# Swaps in an antibody Fv modelled against a ferredoxin

The starting design is an antibody Fv that sits mostly on loops of its target, the anthranilate 1,2-dioxygenase ferredoxin subunit from Planctomycetota.

Target: MAWTRVCESHMLPEGSSHEVLVGSDVLAIFRHQGVLYAIDGICMHQGGPLARGKLMDGTVTCPWHGWQYDLRTGCNAATCKPMLKTYPIQESDGIIEVDLAGAS

Starting design: VH: EVQLVQSGAEVKKPGESLRISCKGSGYTADFFKFEWVRQMPGKGLEWMGDIKPAWGGTTYSPSFQGHVTISADKSISTAYLQWSSLKASDTAMYYCARRQYVDGELQHYWGQGTLVTVSS VL: DIVMTQTPLSLPVTPGEPASISCKSSQSLYLDEDGDYGLTWYLQKPGQSPQLLIYWGSNRASGVPDRFSGSGSGTDFTLKISRVEAEDVGVYYCQNILQRPHTFGQGTKLEIK

Backbone model:
């Protein structure tokens, strides 16, 4: 376990997303329907920024070419292929943290 | 074992409503996506749309948008396909299906099909 | 919508001979650097539901005999059966699963001559 502070809770309101750099890893974090998610922040297609993607129904849509990823699994939403790592994410005492060592 | 069991065959008249069902059993993961596929008599497969029961979100093929309703009840692992007013052209076999990546491979389960006959 | 075009539509084959079915998409189905594509192949045997044969372009599904193989890239895909057996009779479909709508090809009916 390697919990790293990535932002304050108030900076990630419902329906919002944030690009964060943790070490050398670019992540995207989301608050969607009351739940926090953390995934790789770079679209597997051509590198589009997933933190700027549209959130709908547990899915983020890359703003460049519209590839969709399941926030829970990191899978391509259409093909079901695992493509992005997901990261444990938690919130306590007004702080959001991500565990890079727990990536799956 | 994972199974998709569909409701029985239906014989209906034009203008009647209908809801058919597809119940998943065996292993059930939180992440579900059910799909509906139409096969008109003697014809090929047509993708109608899908639903993610955990989120309630649906996507329709343009050919079916506004003509059918896809819904689900997560609590009983069941997806539905519904018409408010059937047409004779809705006569077809309807399959539900579910794709899932588990244990390093893609699994794709199909229901047995529900034959819907709409005749005047 | 991505259009999937199969050829041939009818394929009579002598048992023990190879068979080959082409599927062409109207746009690339490229998925990633692993050599995978957003394309699946199914067999629908007479009177049965479709069953998965090949996923992501070339990955054989569990329980599918190794005489079945999928290949291709970009827009051009091929399903091959190295030695056709009587149990392989049915209609073969390719499907775009890269993006919605997840369109099917027209189907290729494989028959024993």
């Amino acid at each position: 376990m390697a919990w790293t502070r990535v932002c304050e809770s108030h900076m990630l309101p419902e329906g919002s997303s944030h690009e964060v750099l943790v070490g050398s890893d670019v992540l995207a974090i989301f608050r969607h329907q009351g739940v926090l998610y953390a995934i790789d922040g770079i679209c597997m297609h051509q590198g589009g920024p997933l933190a700027r993607g549209k959130l709908m129904d547990g899915t983020v849509t890359c703003p460049w070419h519209g590839w969709q990823y399941d926030l829970r699994t990191g899978c391509n939403a259409a093909t079901c292929k695992p493509m992005l790592k997901t990261y444990p994410i938690q919130e306590s005492d007004g702080i959001i943290e991500v565990d890079l060592a727990g990536a799956s | 074992e994972v199974q998709l069991v569909q409701s029985g065959a239906e014989v209906k008249k034009p203008g009647e409503s209908l809801r058919i069902s597809c119940k998943g059993s065996g292993y059930t993961a939180d992440f579900f996506k059910f799909e509906w596929v139409r096969q008109m008599p003697g014809k090929g497969l047509e993708w109608m749309g899908d639903i993610k029961p955990a989120w309630g979100g649906t996507t329709y093929s343009p050919s079916f948008q506004g003509h059918v309703t896809i819904s689900a009840d997560k609590s009983i692992s069941t997806a539905y396909l519904q018409w408010s007013s059937l047409k004779a052209s809705d006569t077809a076999m309807y399959y539900c299906a579910r794709r899932q990546y588990v244990d390093g491979e893609l699994q794709h389960y199909w229901g047995q099909g529900t034959l819907v006959t709409v005749s005047s | 919508d991505i259009v999937m075009t199969q050829t041939p539509l009818s394929l009579p084959v002598t048992p023990g001979e190879p068979a080959s079915i082409s599927c062409k998409s109207s746009q690339s189905l490229y998925l990633d650097e692993d050599g995978d594509y957003g394309l699946t192949w199914y067999l629908q045997k007479p009177g049965q539901s479709p069953q998965l044969l090949i996923y992501w372009g070339s990955n054989r599904a569990s329980g599918v005999p190794d005489r079945f193989s999928g290949s291709g890239s970009g827009t051009d895909f091929t399903l091959k059966i190295s030695r056709v057996e009587a149990e392989d009779v049915g209609v073969y479909y390719c499907q775009n699963i890269l993006q919605r709508p997840h369109t099917f090809g027209q189907g290729t009916k494989l028959e024993i001559k």

All structures and effects of swaps are inferred from computer predictions, not measured. Numbering is sequential along each chain; binder residues carry VH or VL, and unlabelled residues are the target's.

VH W55 lies against a patch including D57, G58 and R72. VL L31 nestles among W67, T79, K81 and M83, while VL D32, VL D34 and VL D36 form salt bridges with K81. Each variant is compared with the baseline, the best design so far.

## VL Y to F at position 30

VL Y30, in CDR-L1, only grazes W67. Is complex formation favoured or disfavoured by removing its hydroxyl?

Result: Neither, in the prediction, so the baseline stays. Phenylalanine grazes W67 too, suggesting the hydroxyl contributes little.

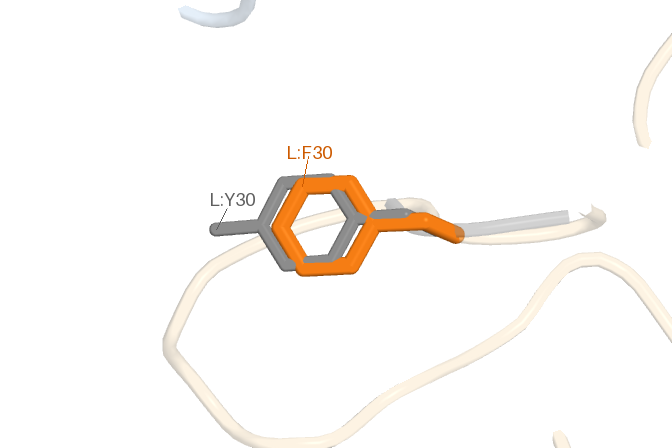
VL Y to F at position 30, old side chain gray and new orange; target residues, otherwise blue, are too distant to draw. Here and below, any dashes link polar atoms that lie close in one sampled model; the discussion ignores those that don't recur across predictions.

## VH R to M at position 99 and Q to E at position 100

In CDR-H3, VH R99 hydrogen-bonds to the A78 backbone, and VH Q100 has no steady contact. What are these swaps likely to do to binding?

Result: Likely enhance it; both enter the baseline. Methionine rests against C80, glutamate brushes it, and VH F31 gains T73, C75 and A77. A nonpolar neighbour may suit C80, though neither swap is tested alone.

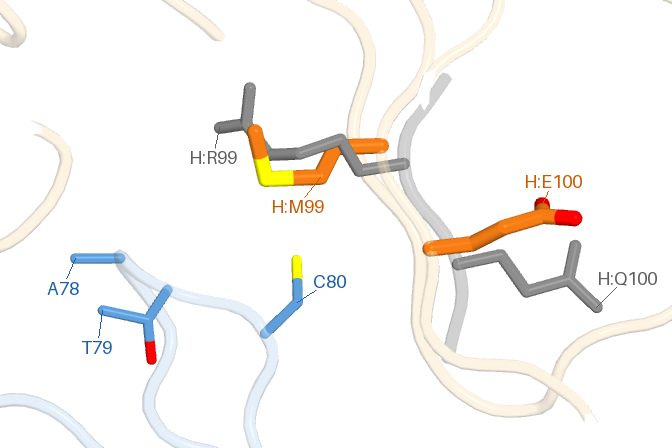
VH R to M at position 99 and Q to E at position 100, with A78, T79 and C80.

## VH A to T at position 54 and VL L to S at position 31

VH A54, in CDR-H2, skims R72; VL L31, in CDR-L1, contacts W67, T79, K81 and M83. Would you regret ordering this pair?

Result: Probably; predicted binding gets far worse. The model cannot place the binder reliably, leaving no contacts to interpret. Losing leucine's nonpolar bulk is one plausible cause.

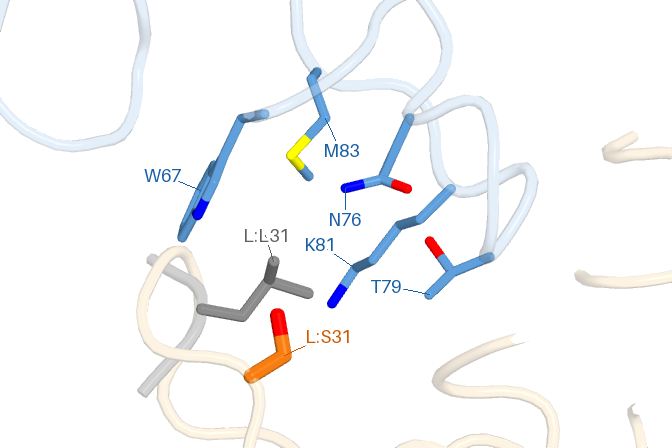
VL L to S at position 31, with W67, T79, K81 and M83.

## VH W to V at position 55

VH W55, in CDR-H2, covers D57, G58 and R72. Would the valine variant be preferred for engaging the target?

Result: No, the baseline is predicted to bind better. Valine keeps D57 and G58 but loses R72, probably being too small to span the patch.

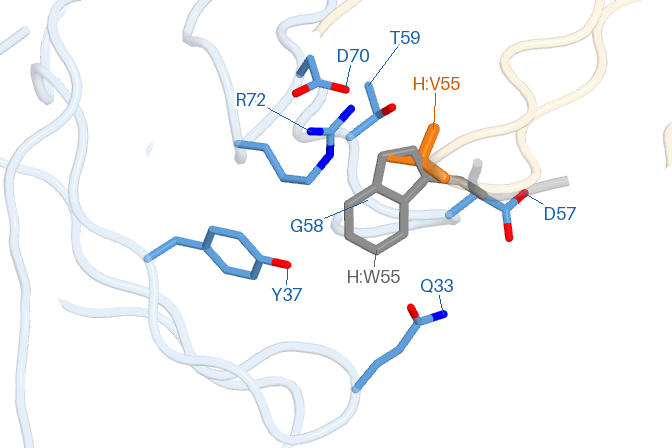
VH W to V at position 55, with D57, G58 and R72.

## VH K to I at position 33

VH K33, in CDR-H1, now hydrogen-bonds to the A78 backbone and leans on C80. Does the isoleucine variant hold the target more tightly?

Result: Seemingly yes, as modelled, and it becomes the baseline. Isoleucine keeps C80 without the hydrogen bond, while VH F31 loses C75. An uncharged side chain may be easier to bury beside C80.

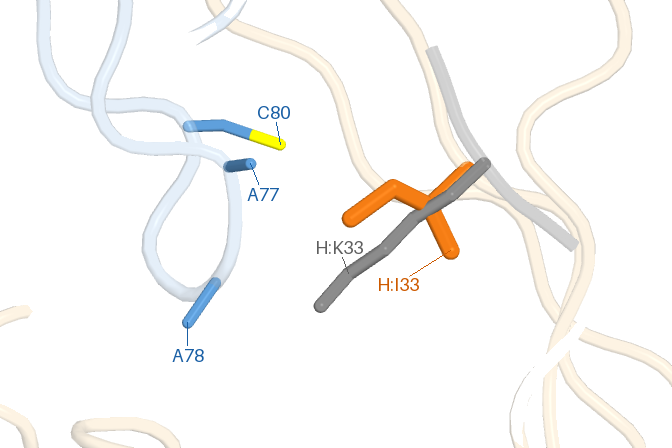
VH K to I at position 33, with A77, A78 and C80.

## VH M to R at position 99 and VL R to F at position 100

VH M99 contacts C80; VL R100, in CDR-L3, hydrogen-bonds to the A77 backbone. Do these swaps favour or disfavour complex formation?

Result: They are predicted to disfavour it. The restored arginine touches C80 and bonds to the A78 backbone, while phenylalanine trades the A77 bond for packing against A78. Either that trade or the charge beside C80 could be responsible.

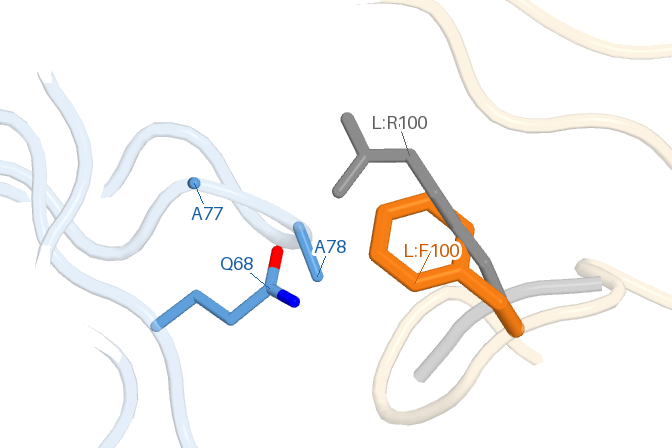
VL R to F at position 100, with Q68, A77 and A78.

## VH D to L at position 30 and I to V at position 33

In CDR-H1, VH D30 makes a backbone hydrogen bond with R72, and VH I33 meets C80. What is this pair likely to do to binding?

Result: Likely nothing, so the baseline stays. Leucine keeps the bond and adds T73, while valine only brushes A77 and C80. A gain and a loss may cancel.

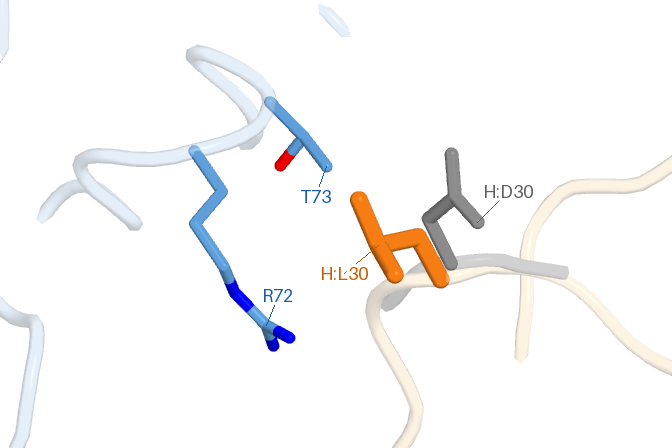
VH D to L at position 30, with R72 and T73.

## VL Y to L at position 30 and R to K at position 100

VL Y30 grazes W67, and VL R100 bonds to the A77 backbone. Is this an order you would regret?

Result: Probably; computed binding gets worse. Both contacts survive, lysine adds A78, VL H102 bonds to the A78 backbone, and VH F31 regains C75. These contacts do not explain the decline.

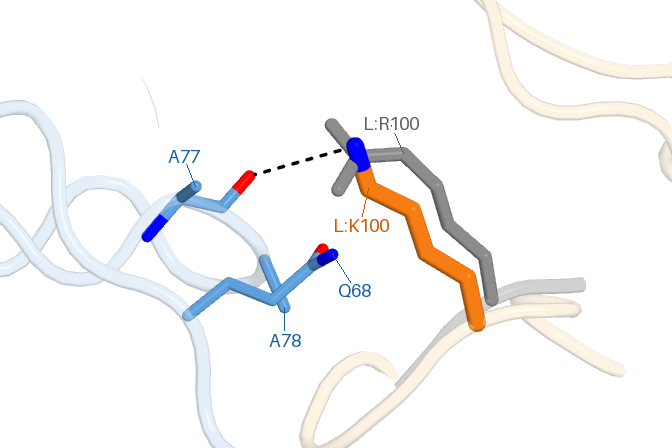
VL R to K at position 100, with Q68, A77 and A78.

## VH F to N at position 31 and W to T at position 55

VH F31, in CDR-H1, lies across D70, T73, A77 and C80; VH W55 spans H32, Q33, Y37, D57, G58 and R72. Would this variant be preferred over the baseline?

Result: No, the baseline is expected to bind far better. Asparagine merely skims R72 and T73, and threonine keeps only D57, bonding to its backbone. VH I33 loses C80, and VL R100 its A77 bond. Small polar groups apparently cannot replace both rings.

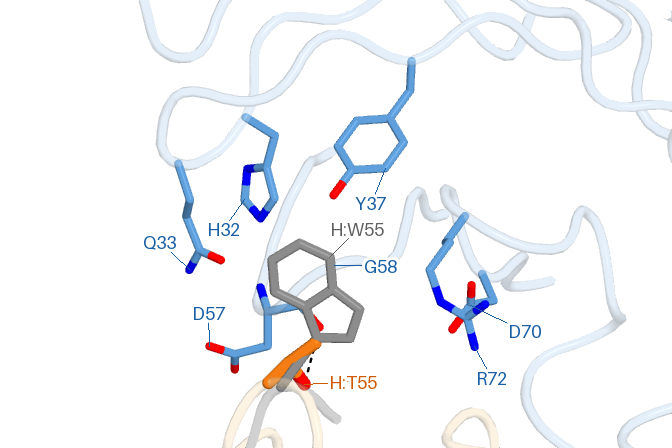
VH W to T at position 55, with H32, Y37, D57 and R72.

## VL L to G at position 31

VL L31 sits among W67, T79, K81 and M83. Does the glycine variant hold on more tightly?

Result: Seemingly not; its predicted grip loosens. Glycine scarcely reaches W67 and M83, VL D32 loses its packing, and VH W55 loses R72, though CDR-H3 gains contacts with T79 and C80. Leucine probably fills space and steadies its loop.

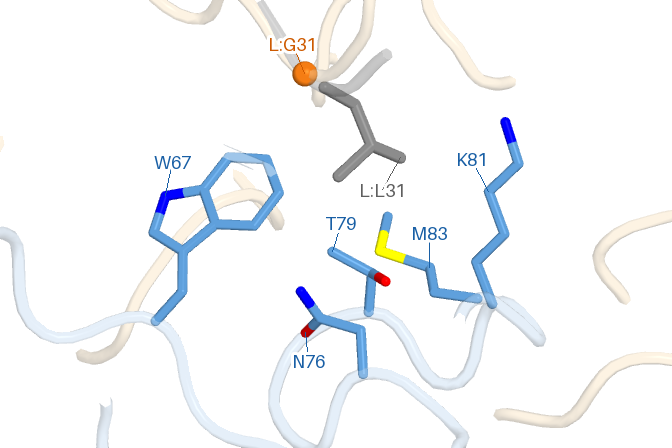
VL L to G at position 31, with W67, T79, K81 and M83.

## VH F to V at position 31 and VL D to Y at position 36

VH F31 covers D70, T73, A77 and C80; VL D36, in CDR-L1, pairs with K81. Is complex formation favoured or disfavoured?

Result: Strongly disfavoured, as modelled. Valine retains only T73. Tyrosine touches K81 without a salt bridge, VL D34 loses its own bridge, and VL D32 stops packing against K81. Lost ring contacts and lost charge pairing may both matter.

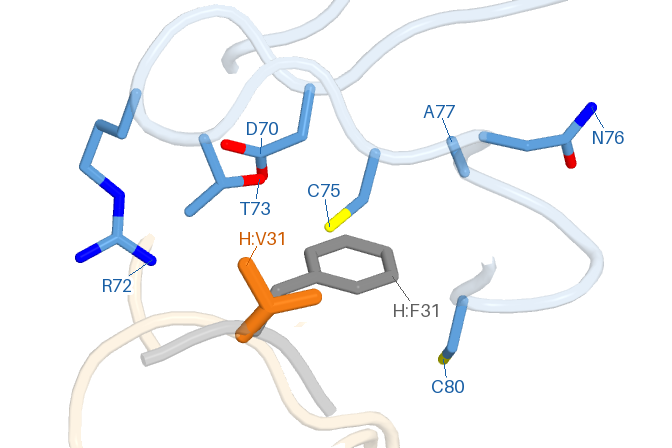
VH F to V at position 31, with D70, T73, A77 and C80.

## VL Y to F at position 30, on the current baseline

VL Y30 still grazes W67. What is phenylalanine likely to do to binding here?

Result: Likely nothing, and the baseline stays. The glancing contact persists, again suggesting a dispensable hydroxyl.

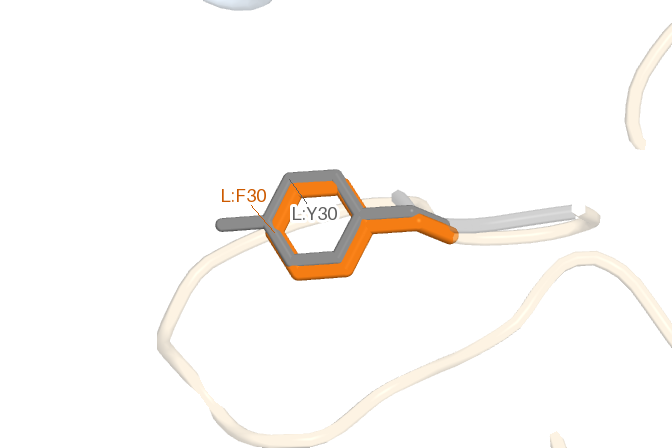
VL Y to F at position 30, with no target residue near enough to draw.

## VH D to S at position 30 and F to W at position 31

VH D30 has its backbone bond with R72; VH F31 covers D70, T73, A77 and C80. Would you regret ordering these swaps?

Result: Probably; predicted binding weakens. Those contacts persist, and tryptophan adds C75 and a hydrogen bond to D70, but VH W55 loses R72. The larger ring may disturb its neighbour, though serine could also contribute.

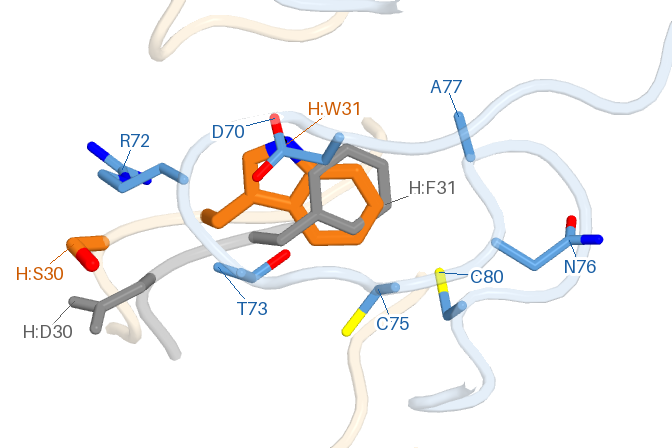
VH D to S at position 30 and F to W at position 31, with D70, R72 and C75.

## VL G to L at position 38 and R to Q at position 100

VL G38, in CDR-L1, just reaches T79; VL R100 bonds to the A77 backbone. Would this variant be preferred for engaging the target?

Result: No, the baseline binds far better in the prediction. Leucine presses against T79, while glutamine loses the bond and only brushes Q68. VL L31 loses T79 and VL D32 its packing, although CDR-H3 gains contacts. Crowding in CDR-L1 may compound the lost bond.

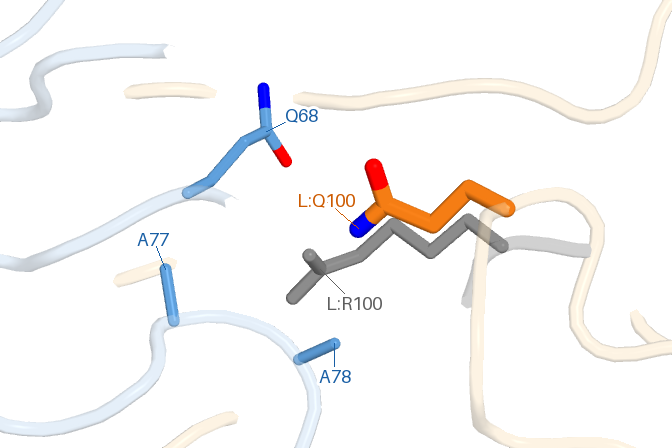
VL R to Q at position 100, with Q68, A77 and A78.

## VH D to P at position 30 and F to I at position 34

VH D30 makes its backbone bond with R72; VH F34, also in CDR-H1, has no lasting target contact. Does this variant grip more tightly?

Result: Seemingly yes, by prediction, and both swaps are kept. Proline trades the bond for packing against R72 and T73, isoleucine stays off the target, and VH F31 loses T73. Proline may stiffen the loop, or isoleucine may adjust its support.

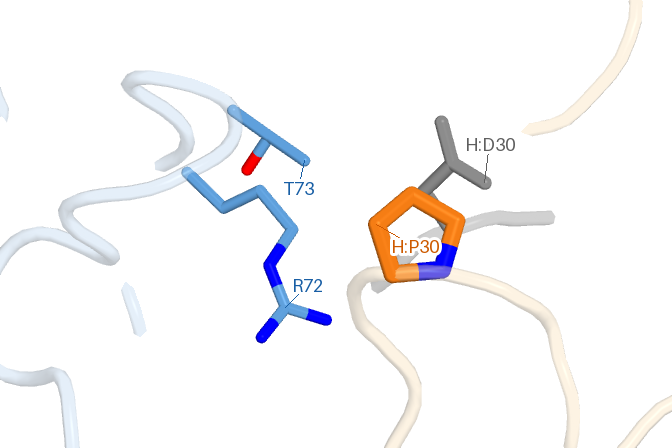
VH D to P at position 30, with R72 and T73.

## What this target wants from a binder

The best design overall: VH: EVQLVQSGAEVKKPGESLRISCKGSGYTAPFFIIEWVRQMPGKGLEWMGDIKPAWGGTTYSPSFQGHVTISADKSISTAYLQWSSLKASDTAMYYCARMEYVDGELQHYWGQGTLVTVSS VL: DIVMTQTPLSLPVTPGEPASISCKSSQSLYLDEDGDYGLTWYLQKPGQSPQLLIYWGSNRASGVPDRFSGSGSGTDFTLKISRVEAEDVGVYYCQNILQRPHTFGQGTKLEIK

It carries VH P30, VH I33, VH I34, VH M99 and VH E100, with VL unchanged. Its interface is confidently modelled, and it is predicted to bind far better than the start.

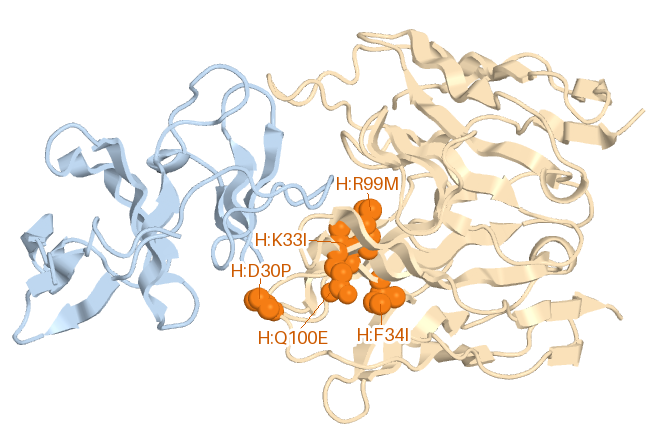
The final complex, target pale blue and binder pale orange, with changed side chains as orange spheres.

The predictions favour nonpolar side chains around C80, namely VH I33 and, less certainly, VH M99. They favour a broad ring at VH W55, nonpolar bulk at VL L31, and acidic CDR-L1 residues around K81. Keeping VH F31 and VL R100 also looks best, as does adding VH P30 with VH I34, although the evidence for these and for the acidic residues comes from paired swaps.

The predictions argue against shrinking VH W55 or VL L31, and suggest caution over resizing VH F31, adding bulk at VL G38 or placing positive charge beside C80. Extra hydrogen bonds alone do not ensure better predicted binding.